# Fitting an antibody to the loops of dsat_2422

An arginine sits between a proline and a cysteine in a loop of our target, the bacterial UPF0434 protein dsat_2422. Around it lie charged side chains, exposed backbone and a hydrophobic patch. What should an antibody offer such a surface?

The target: MALNPELLQILVCPRCKADIELTPEEDGLICRACGVAYPIVDDIPVMLVEEAIPLNEWEEKRPSAKK

The starting antibody Fv: VH: QVQLQQPGAELVKPGASVKLSCKASGYTSTDIAANWVKQRPGQGLEWIGNVFSVFNKINYNEKFKNKATLTVDTSSSTAYMQLSSLTSDDSAFYYCVRPEDILWAYWGQGTLVTVSA VL: EIVMTQAAPSVPVTPGESVSISCRSSKSLRLSKGNTYLNWFLQRPGQSPQLLIYRASDRYSGVPDRFSGSGSETAFTLRTSRVEAEDVGVYYCMQNVEALATFGSGTKLELK

This is the structural model for those sequences.
């Protein structure tokens, strides 16, 4: 399920406030500046610093990979 | 206001190591993000790497990954950089930079490392 | 690695003159929402660098309005009008669009 495009336009990285970008699988939001992705679980972006996944660990730990 | 404390100078011998500190006041204590920047006297700025304590993530410039080791101590709000196997090429100012969000707003005064026999 | 290029190593200027300093990046610094992650710093003699401009064109708090930034994806300009003696120093562009930050080589603004 894709997120509402209008919501994507207002979401920012909760740590550095930079623009975020949707992953190709649409299960995360990437902050390139921080080098992390925030998971999207049940169509809800988990925009919490504590839940961010480093990009080098993303493929292993992303929501779709762990189901 | 964030203020960053760095030692003013370190005199070290070739082949030794030095550990530089960057202590912040005014930050929330659980979230340390720090960038480190090298500047040889009269020359430009080079990014060494950064640490994000809340992500448990350290990023290195490939040029420095075998020279610098970045750590943090969240209990003292201090970031550290250890430089190893020092040579004269390592003689430089080393700045710590703490971001305000993505902005590189807070710079320490820098530590002048001098490598001399 | 994103390479930042400042072609001019120095620019001589007379007080009161307007000047422009150029910077280019080897890759686009613009993300999907249109924000461009190009920063300008001034390093005055004997001081740490200080942030002047972020997001290509936004002035940081306390920076005089005679400083302005412009540019697009890979080409950027810092402009300062009515140069003052305190504006002497080295100007650096820097990208932080990604974790591996990189700087231009610097452009020294010198009074004639």
């Amino acid at each position: 399920m894709a997120l509402n495009p209008e919501l994507l336009q207002i979401l920012v990285c909760p740590r550095c406030k930079a623009d975020i970008e949707l992953t190709p699988e649409e299960d995360g939001l990437i902050c390139r500046a921080c080098g992390v992705a925030y998971p999207i679980v049940d169509d809800i972006p988990v925009m919490l610093v504590e839940e961010a996944i480093p990009l080098n660990e993303w493929e292993e730990k992303r929501p779709s990979a762990k189901k | 206001q964030v203020q960053l404390q760095q030692p003013g100078a370190e005199l070290v011998k070739p082949g030794a190591s030095v550990k530089l500190s960057c202590k912040a006041s005014g930050y929330t204590s659980t979230d340390i993000a720090a960038n480190w920047v090298k500047q040889r006297p009269g020359q430009g700025l080079e990014w060494i790497g950064n640490v994000f304590s809340v992500f448990n993530k350290i990023n290195y410039n490939e040029k420095f990954k075998n020279k610098a080791t970045l750590t943090v101590d969240t209990s003292s709000s201090t970031a550290y950089m250890q430089l190893s196997s020092l040579t004269s090429d390592d003689s430089a100012f080393y700045y710590c930079v703490r971001p305000e969000d993505i902005l590189w707003a807070y710079w320490g005064q820098g530590t002048l490392v001098t490598v001399s026999a | 690695e994103i390479v930042m290029t400042q072609a001019a190593p120095s620019v001589p200027v007379t007080p009161g003159e307007s000047v422009s300093i150029s910077c280019r990046s080897s890759k686009s610094l613009r993300l999907s929402k249109g924000n461009t992650y190009l920063n300008w710093f001034l390093q005055r003699p004997g001081q740490s660098p200080q942030l002047l401009i972020y997001r290509a064109s936004d002035r940081y708090s306390g920076v005089p309005d005679r400083f302005s930034g412009s540019g697009s994806e890979t080409a950027f300009t810092l402009r300062t009008s009515r140069v003052e003696a305190e504006d002497v120093g080295v100007y650096y562009c820097m990208q932080n669009v990604e974790a591996l930050a990189t700087f231009g080589s610097g452009t020294k603004l010198e009074l004639k």

Every structure and outcome here comes from computation, with nothing measured. Antibody residues carry H: for the heavy chain or L: for the light, numbered sequentially along each; target residues have no prefix. Each design is built on, and compared with, the current lead.

## The R15 loop and its surroundings

H:F55 rests against R15, C34, V36, V49 and A52. H:D101 touches C16 and forms a salt bridge with K17, while L:E98 forms one with R32. What is the net effect on binding of H:F55H, H:D101T and L:E98Y?

Prediction: A large net loss, with no reliable placement on the target. Removing acids and making a hydrophobic contact more polar could both hurt, but we cannot separate them.

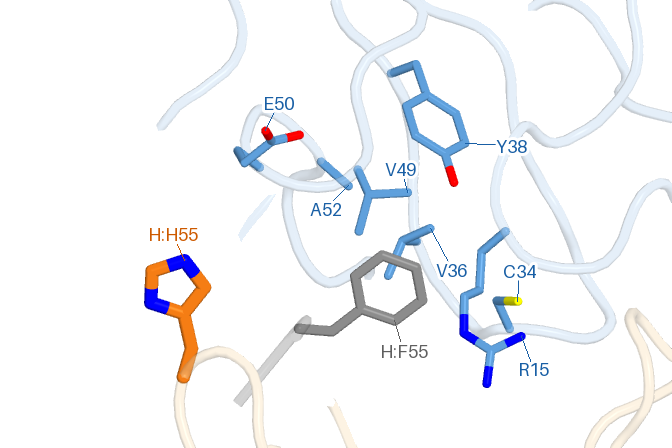
H:F55H is overlaid on the earlier pose near R15, V36 and V49, with the old side chain gray, the new orange and target residues blue. The close-ups each come from a single predicted structure, whose polar contacts are dashed; the text counts only contacts that most of the models share.

Now take H:D101 alone, beside C16 and K17. Does H:D101W improve recognition of the target?

Prediction: No, recognition worsens sharply. No dependable complex emerges, so we can only infer that a small acid suits this spot better than a bulky, neutral ring.

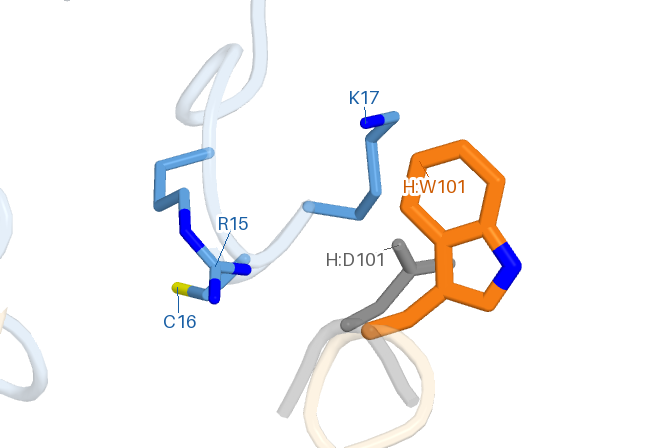
H:D101W is overlaid on the earlier pose beside R15, C16 and K17.

H:F55 covers the patch around V36, L:L31 touches D19 and R32, and L:Y37 lies against A18 while hydrogen bonding to D19's side chain and backbone. Would you say H:F55L, L:L31F and L:Y37H raise binding?

Prediction: They don't; they lower it greatly, leaving the binding mode uncertain. Leucine may cover less of the patch, and histidine may fall short of D19.

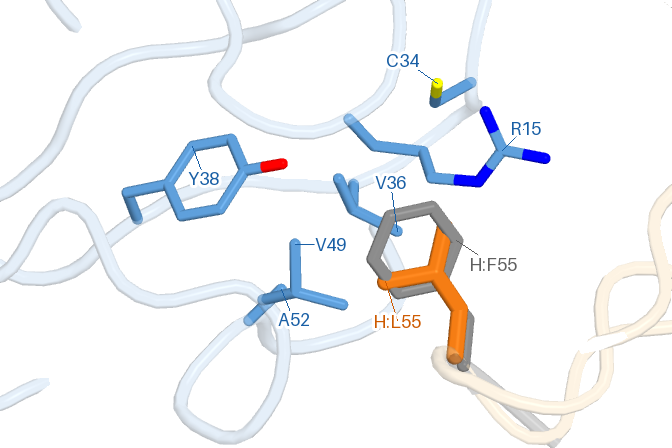
H:F55L is set on the earlier pose among C34, V36, Y38 and V49.

## The CDR3 loops, from R32 to K17

L:V97, in CDR-L3, leans on R32. Assume L:V97H is introduced. Is binding expected to drop?

Prediction: No, it rises, and this design becomes the current lead. Histidine also leans on R32, while the L:E98 salt bridge and H:I102's packing against C16 disappear. These contacts do not explain the gain.

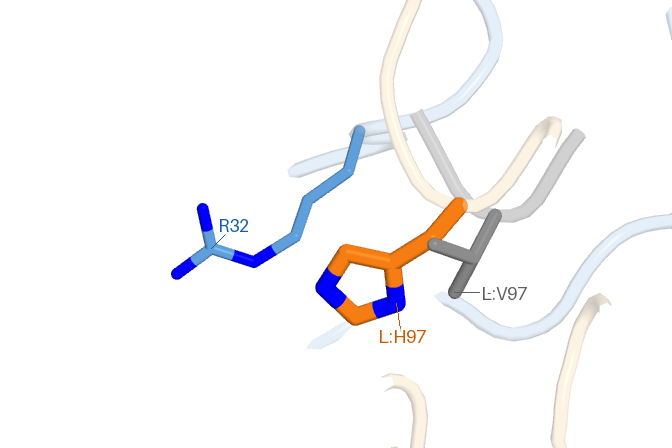
L:V97H is shown beside R32.

H:D31 pairs with R15 and H:D101 with K17, while L:L31 now touches D19 and E21. Is a design with H:D31Y, H:D101E and L:L31I expected to bind more strongly?

Prediction: No, it appears to bind far more weakly, without a settled orientation. R15 loses an acidic partner, and glutamate, though still negative, may be too long for its place beside K17.

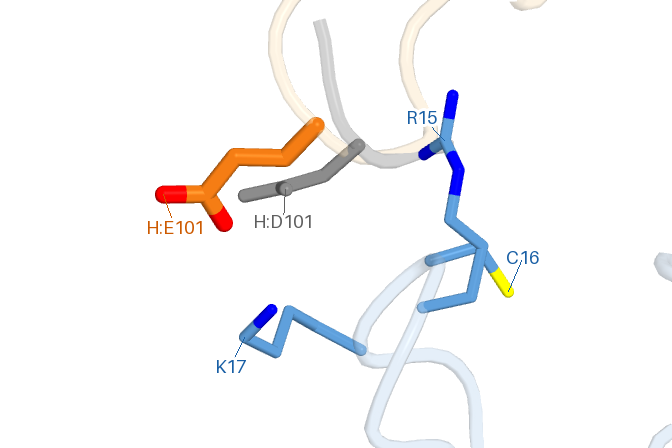
H:D101E is superimposed on the earlier pose near R15, C16 and K17.

L:N96 only grazes A33, whereas H:D101 engages C16 and K17, and L:L31 meets D19 and E21. What is the net effect of H:D101I, L:L31V and L:N96R?

Prediction: A large net loss in binding. There is no trustworthy structure to inspect, but losing an acid and adding an arginine plausibly suits this basic stretch of the target poorly.

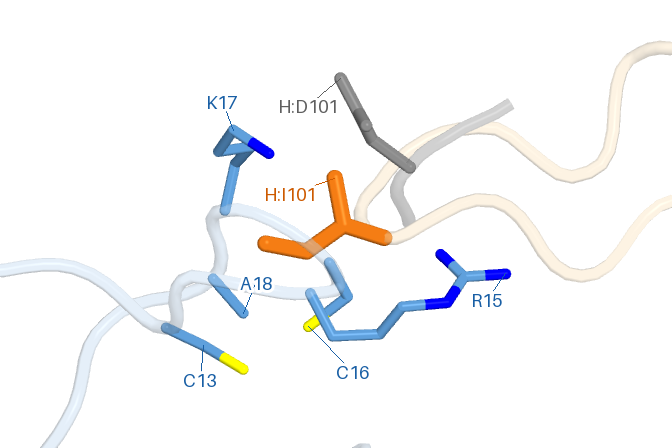
H:D101I is placed on the earlier pose near C16, K17 and A18.

H:A33 brushes R15, H:P99 has no consistent contact, and L:A99 makes a backbone-to-backbone hydrogen bond with R32. Do H:A33D, H:P99R and L:A99Y improve recognition?

Prediction: Yes, recognition improves, and all three mutations join the current lead. H:D33 forms a salt bridge with R15, though H:D31 stops packing there. L:Y99 keeps the backbone bond and reaches C34 and G35, and H:I102 settles back against C16. These gains may outweigh placing the positive H:R99 near R15, but no single mutation can claim the credit.

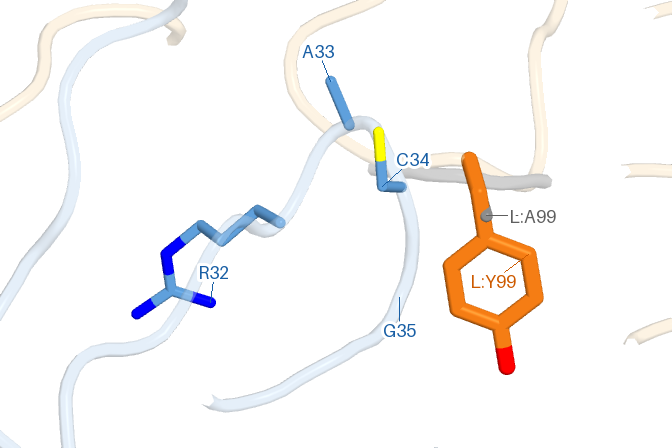
L:A99Y appears with R32, A33, C34 and G35.

## The flanks at V49 and D19

H:V54 touches V49, H:D101 pairs with K17, and L:L31 lies against D19 and E21. Do H:V54D, H:D101G and L:L31Y raise binding?

Prediction: They don't; they lower it. H:D54 gains a salt bridge to R15 as H:D31 loses its own, and L:Y31 extends to R32. Glycine, however, gives up K17 and scarcely meets C16, which may cost more than the new contacts repay.

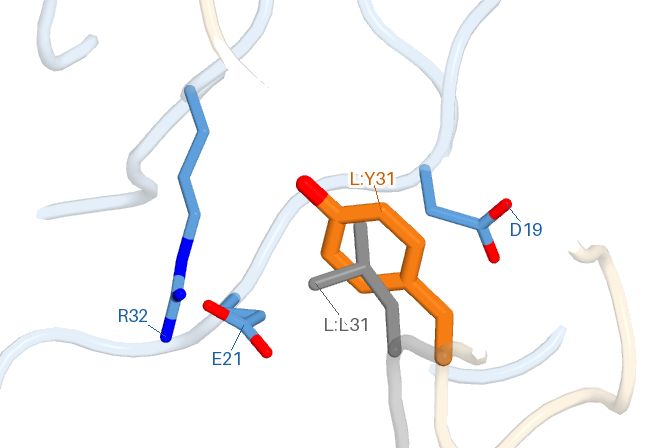
L:L31Y is drawn with D19, E21 and R32.

L:S32 hydrogen bonds to E21 and L:Y37 to D19, while L:E98 now only skims R32 and A33. Suppose we introduce L:S32T, L:Y37M and L:E98K. Should binding drop?

Prediction: Yes, steeply. Threonine preserves the bonds to E21, but methionine makes no lasting contact, and lysine puts a positive charge near R32. Losing tyrosine's hold on A18 and D19 is a likely contributor.

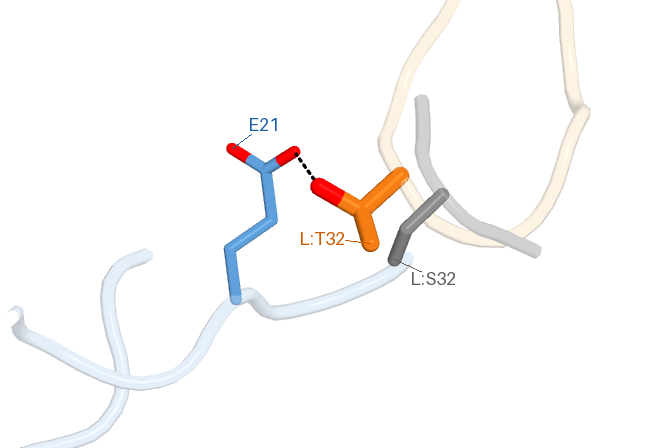
L:S32T is shown next to E21.

H:D33 pairs with R15, H:V54 touches V49, and H:D101 pairs with K17. Is a design carrying H:D33F, H:V54F and H:D101G expected to bind more strongly?

Prediction: No, it appears much weaker and finds no convincing fit. Both R15 and K17 lose an acidic partner, and the added rings may crowd the site.

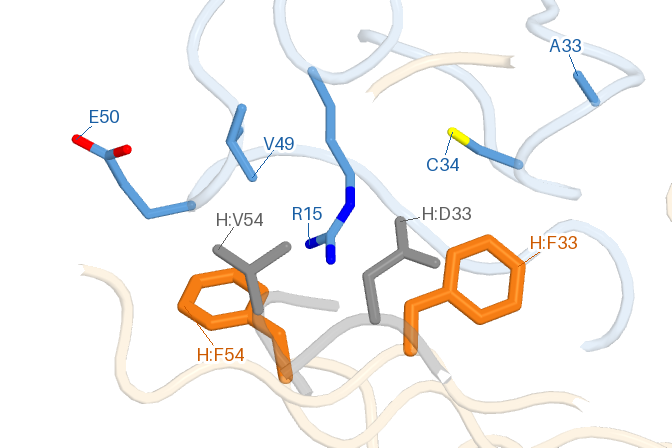
H:V54F and H:D33F are overlaid on the earlier pose near R15, C34 and V49.

L:K33 hydrogen bonds to the backbone of L8 and L11 and lies against Q9 and D19. What is the net effect of L:K33W?

Prediction: Essentially no net effect on binding, so the current lead keeps lysine. Tryptophan retains only the Q9 contact, while L:N35 trades packing on D19 for a backbone hydrogen bond. Lysine's bonds seem either dispensable or compensated.

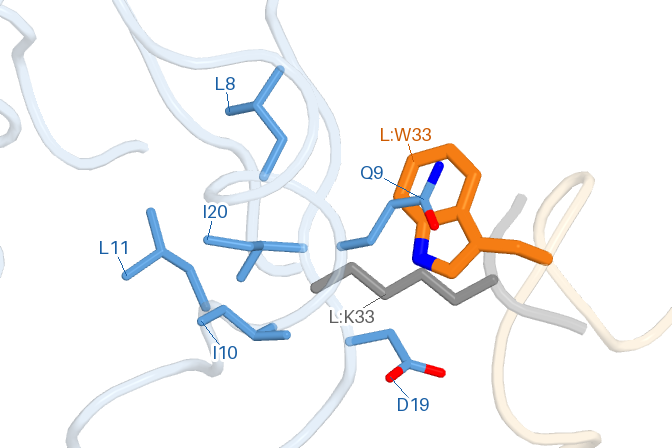
L:K33W is pictured with L8, Q9, L11 and D19.

## Around A33 and C34

H:R99 sits near the like-charged R15, L:R55 grazes K17, and L:H97 now lightly touches R32 and A33. Do H:R99I, L:R55D and L:H97Q improve recognition?

Prediction: No, recognition worsens greatly, and the complex cannot be modelled with confidence. Simple charge matching would suggest the opposite. Perhaps the arginines support the antibody's loops, or giving up the earlier histidine is costly.

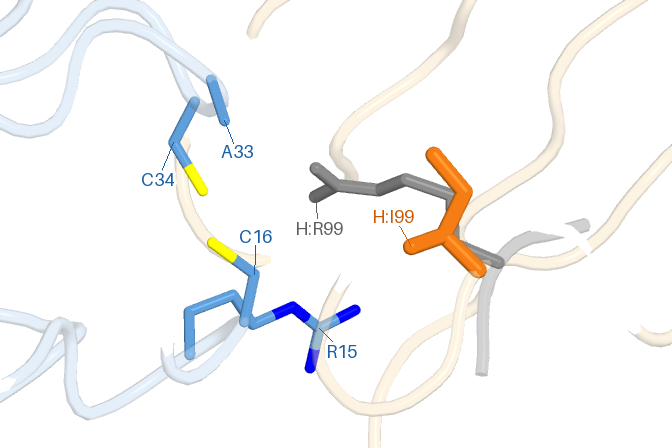
H:R99I is laid over the earlier pose with R15, C16, A33 and C34.

H:F52 rests on C34, H:R99 neighbours R15, and L:N96 just reaches A33. Would you say H:F52I, H:R99K and L:N96D raise binding?

Prediction: They don't; they lower it sharply. H:I52 touches R15 and C34, but neither other new residue holds a contact. Packing shifts elsewhere: H:I102 moves from C16 and A33 to A18, which L:Y37 releases. That rearrangement may matter, though the cause remains unclear.

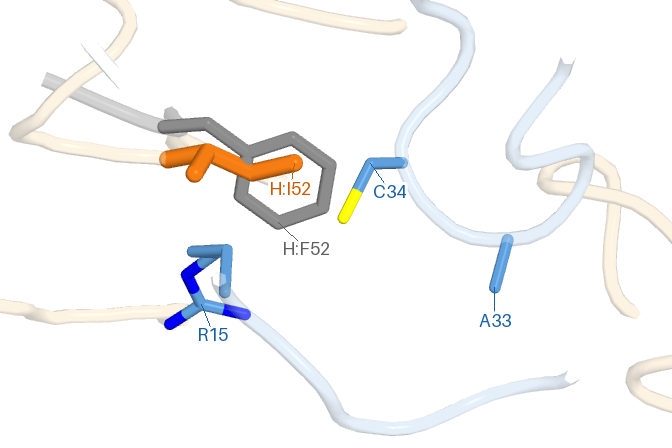
H:F52I appears beside R15, A33 and C34.

## CDR-H2 and the charged loops

H:V54 touches V49, H:K57 lies on P54, and L:L31 meets D19 and E21. Assume H:V54D, H:K57L and L:L31Y are introduced. Is binding expected to drop?

Prediction: No, it rises, and all three enter the current lead. H:D54 keeps V49 and takes over H:D31's salt bridge to R15. Leucine stays on P54, L:Y31 adds R32, H:F55 reaches Y38, and H:I102 reaches A18.

Recall that H:V54D and L:L31Y lose ground when combined with H:D101G. The difference must lie in keeping H:D101, gaining H:L57, whose nonpolar side chain should suit proline, or both.

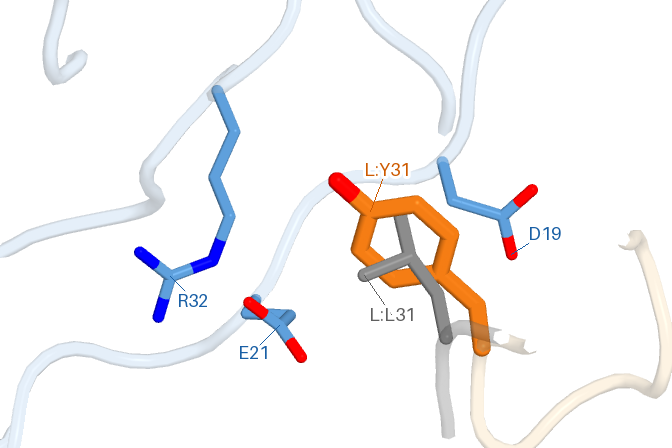
L:L31Y is shown among D19, E21 and R32.

H:D101 now lies against C16 and K17 without a salt bridge. L:H97 skims R32 and A33, and L:E98 rests on R32. Is a design with H:D101W, L:H97Q and L:E98F expected to bind more strongly?

Prediction: No, it appears to bind far more weakly. Tryptophan contacts R15, C16 and K17, while the new light-chain residues hardly reach the target. Broader contact probably cannot make up for removing acids from a basic surface.

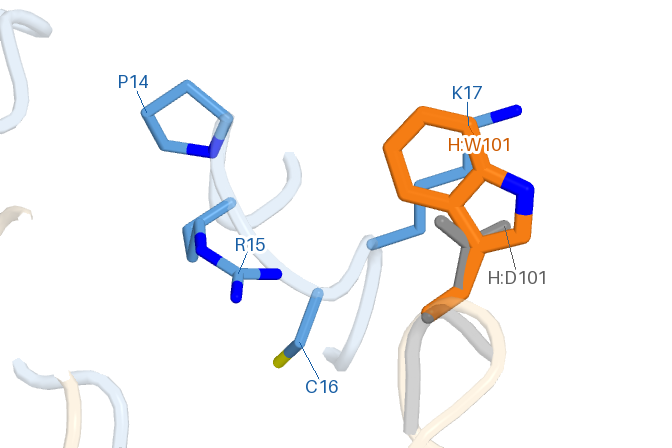
H:D101W is drawn with P14, R15, C16 and K17.

H:D54 touches V49 and forms a salt bridge with R15. What is the net effect of H:D54E?

Prediction: No appreciable net effect on binding, so aspartate stays. Glutamate preserves both interactions, although it packs less against R15 and H:F55 loses Y38. This position seems to accept either length of acid.

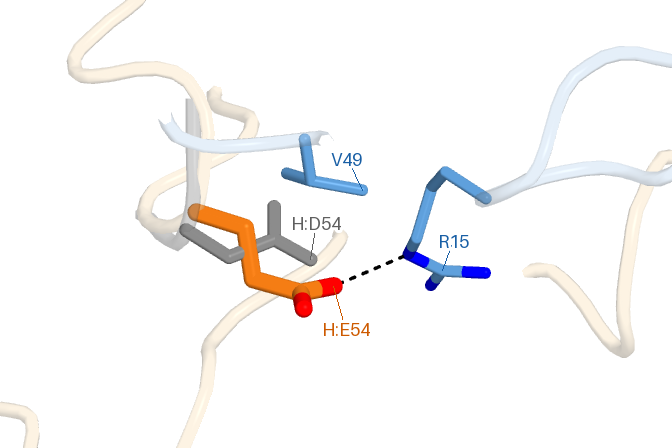
H:D54E is shown with R15 and V49.

## The interface as a whole

The best design carries H:A33D, H:V54D, H:K57L, H:P99R, L:L31Y, L:V97H and L:A99Y. It is predicted to bind far better than the starting antibody, through a confidently modelled interface.

Its sequence: VH: QVQLQQPGAELVKPGASVKLSCKASGYTSTDIDANWVKQRPGQGLEWIGNVFSDFNLINYNEKFKNKATLTVDTSSSTAYMQLSSLTSDDSAFYYCVRREDILWAYWGQGTLVTVSA VL: EIVMTQAAPSVPVTPGESVSISCRSSKSLRYSKGNTYLNWFLQRPGQSPQLLIYRASDRYSGVPDRFSGSGSETAFTLRTSRVEAEDVGVYYCMQNHEYLATFGSGTKLELK

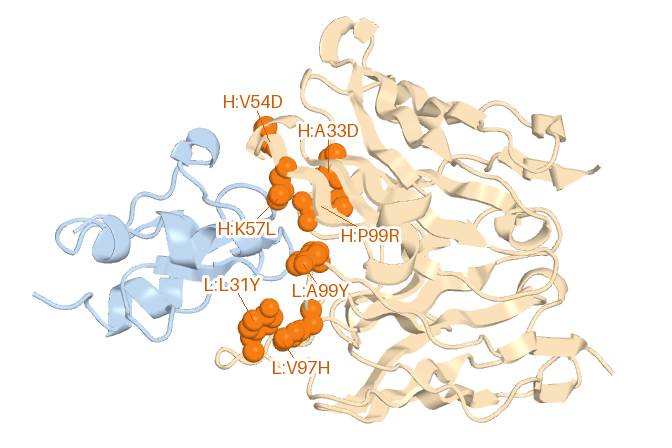
The whole complex shows the target in pale blue and the antibody in pale orange, with mutated side chains as orange spheres.

So what does this target want? The predictions favor acids around R15, with aspartate at H:33 and either acid at H:54, although both positions acquire their charge alongside other mutations. They also favor aspartate at H:101, beside C16 and K17. Every design replacing it fares worse, though only tryptophan is tested alone.

Around those charges, the favored design offers hydrophobic surface: H:F52 on C34, H:F55 across V36, Y38 and V49, H:L57 on P54, and H:I102 against C16, where it also bonds backbone to backbone. The light chain supplies tyrosines, with L:Y37 hydrogen bonding to D19, L:Y31 spanning D19, E21 and R32, and L:Y99 lying on G35. Histidine at L:97 is the only mutation predicted to help on its own, while L:33 tolerates tryptophan as well as lysine.

The predictions argue against stripping acids from around R15 and K17 and, less directly, against replacing H:F52, H:F55 or L:Y37. They also counsel caution with H:R99: its charge looks awkward beside R15, yet both designs that replace it, each with other mutations, fare far worse.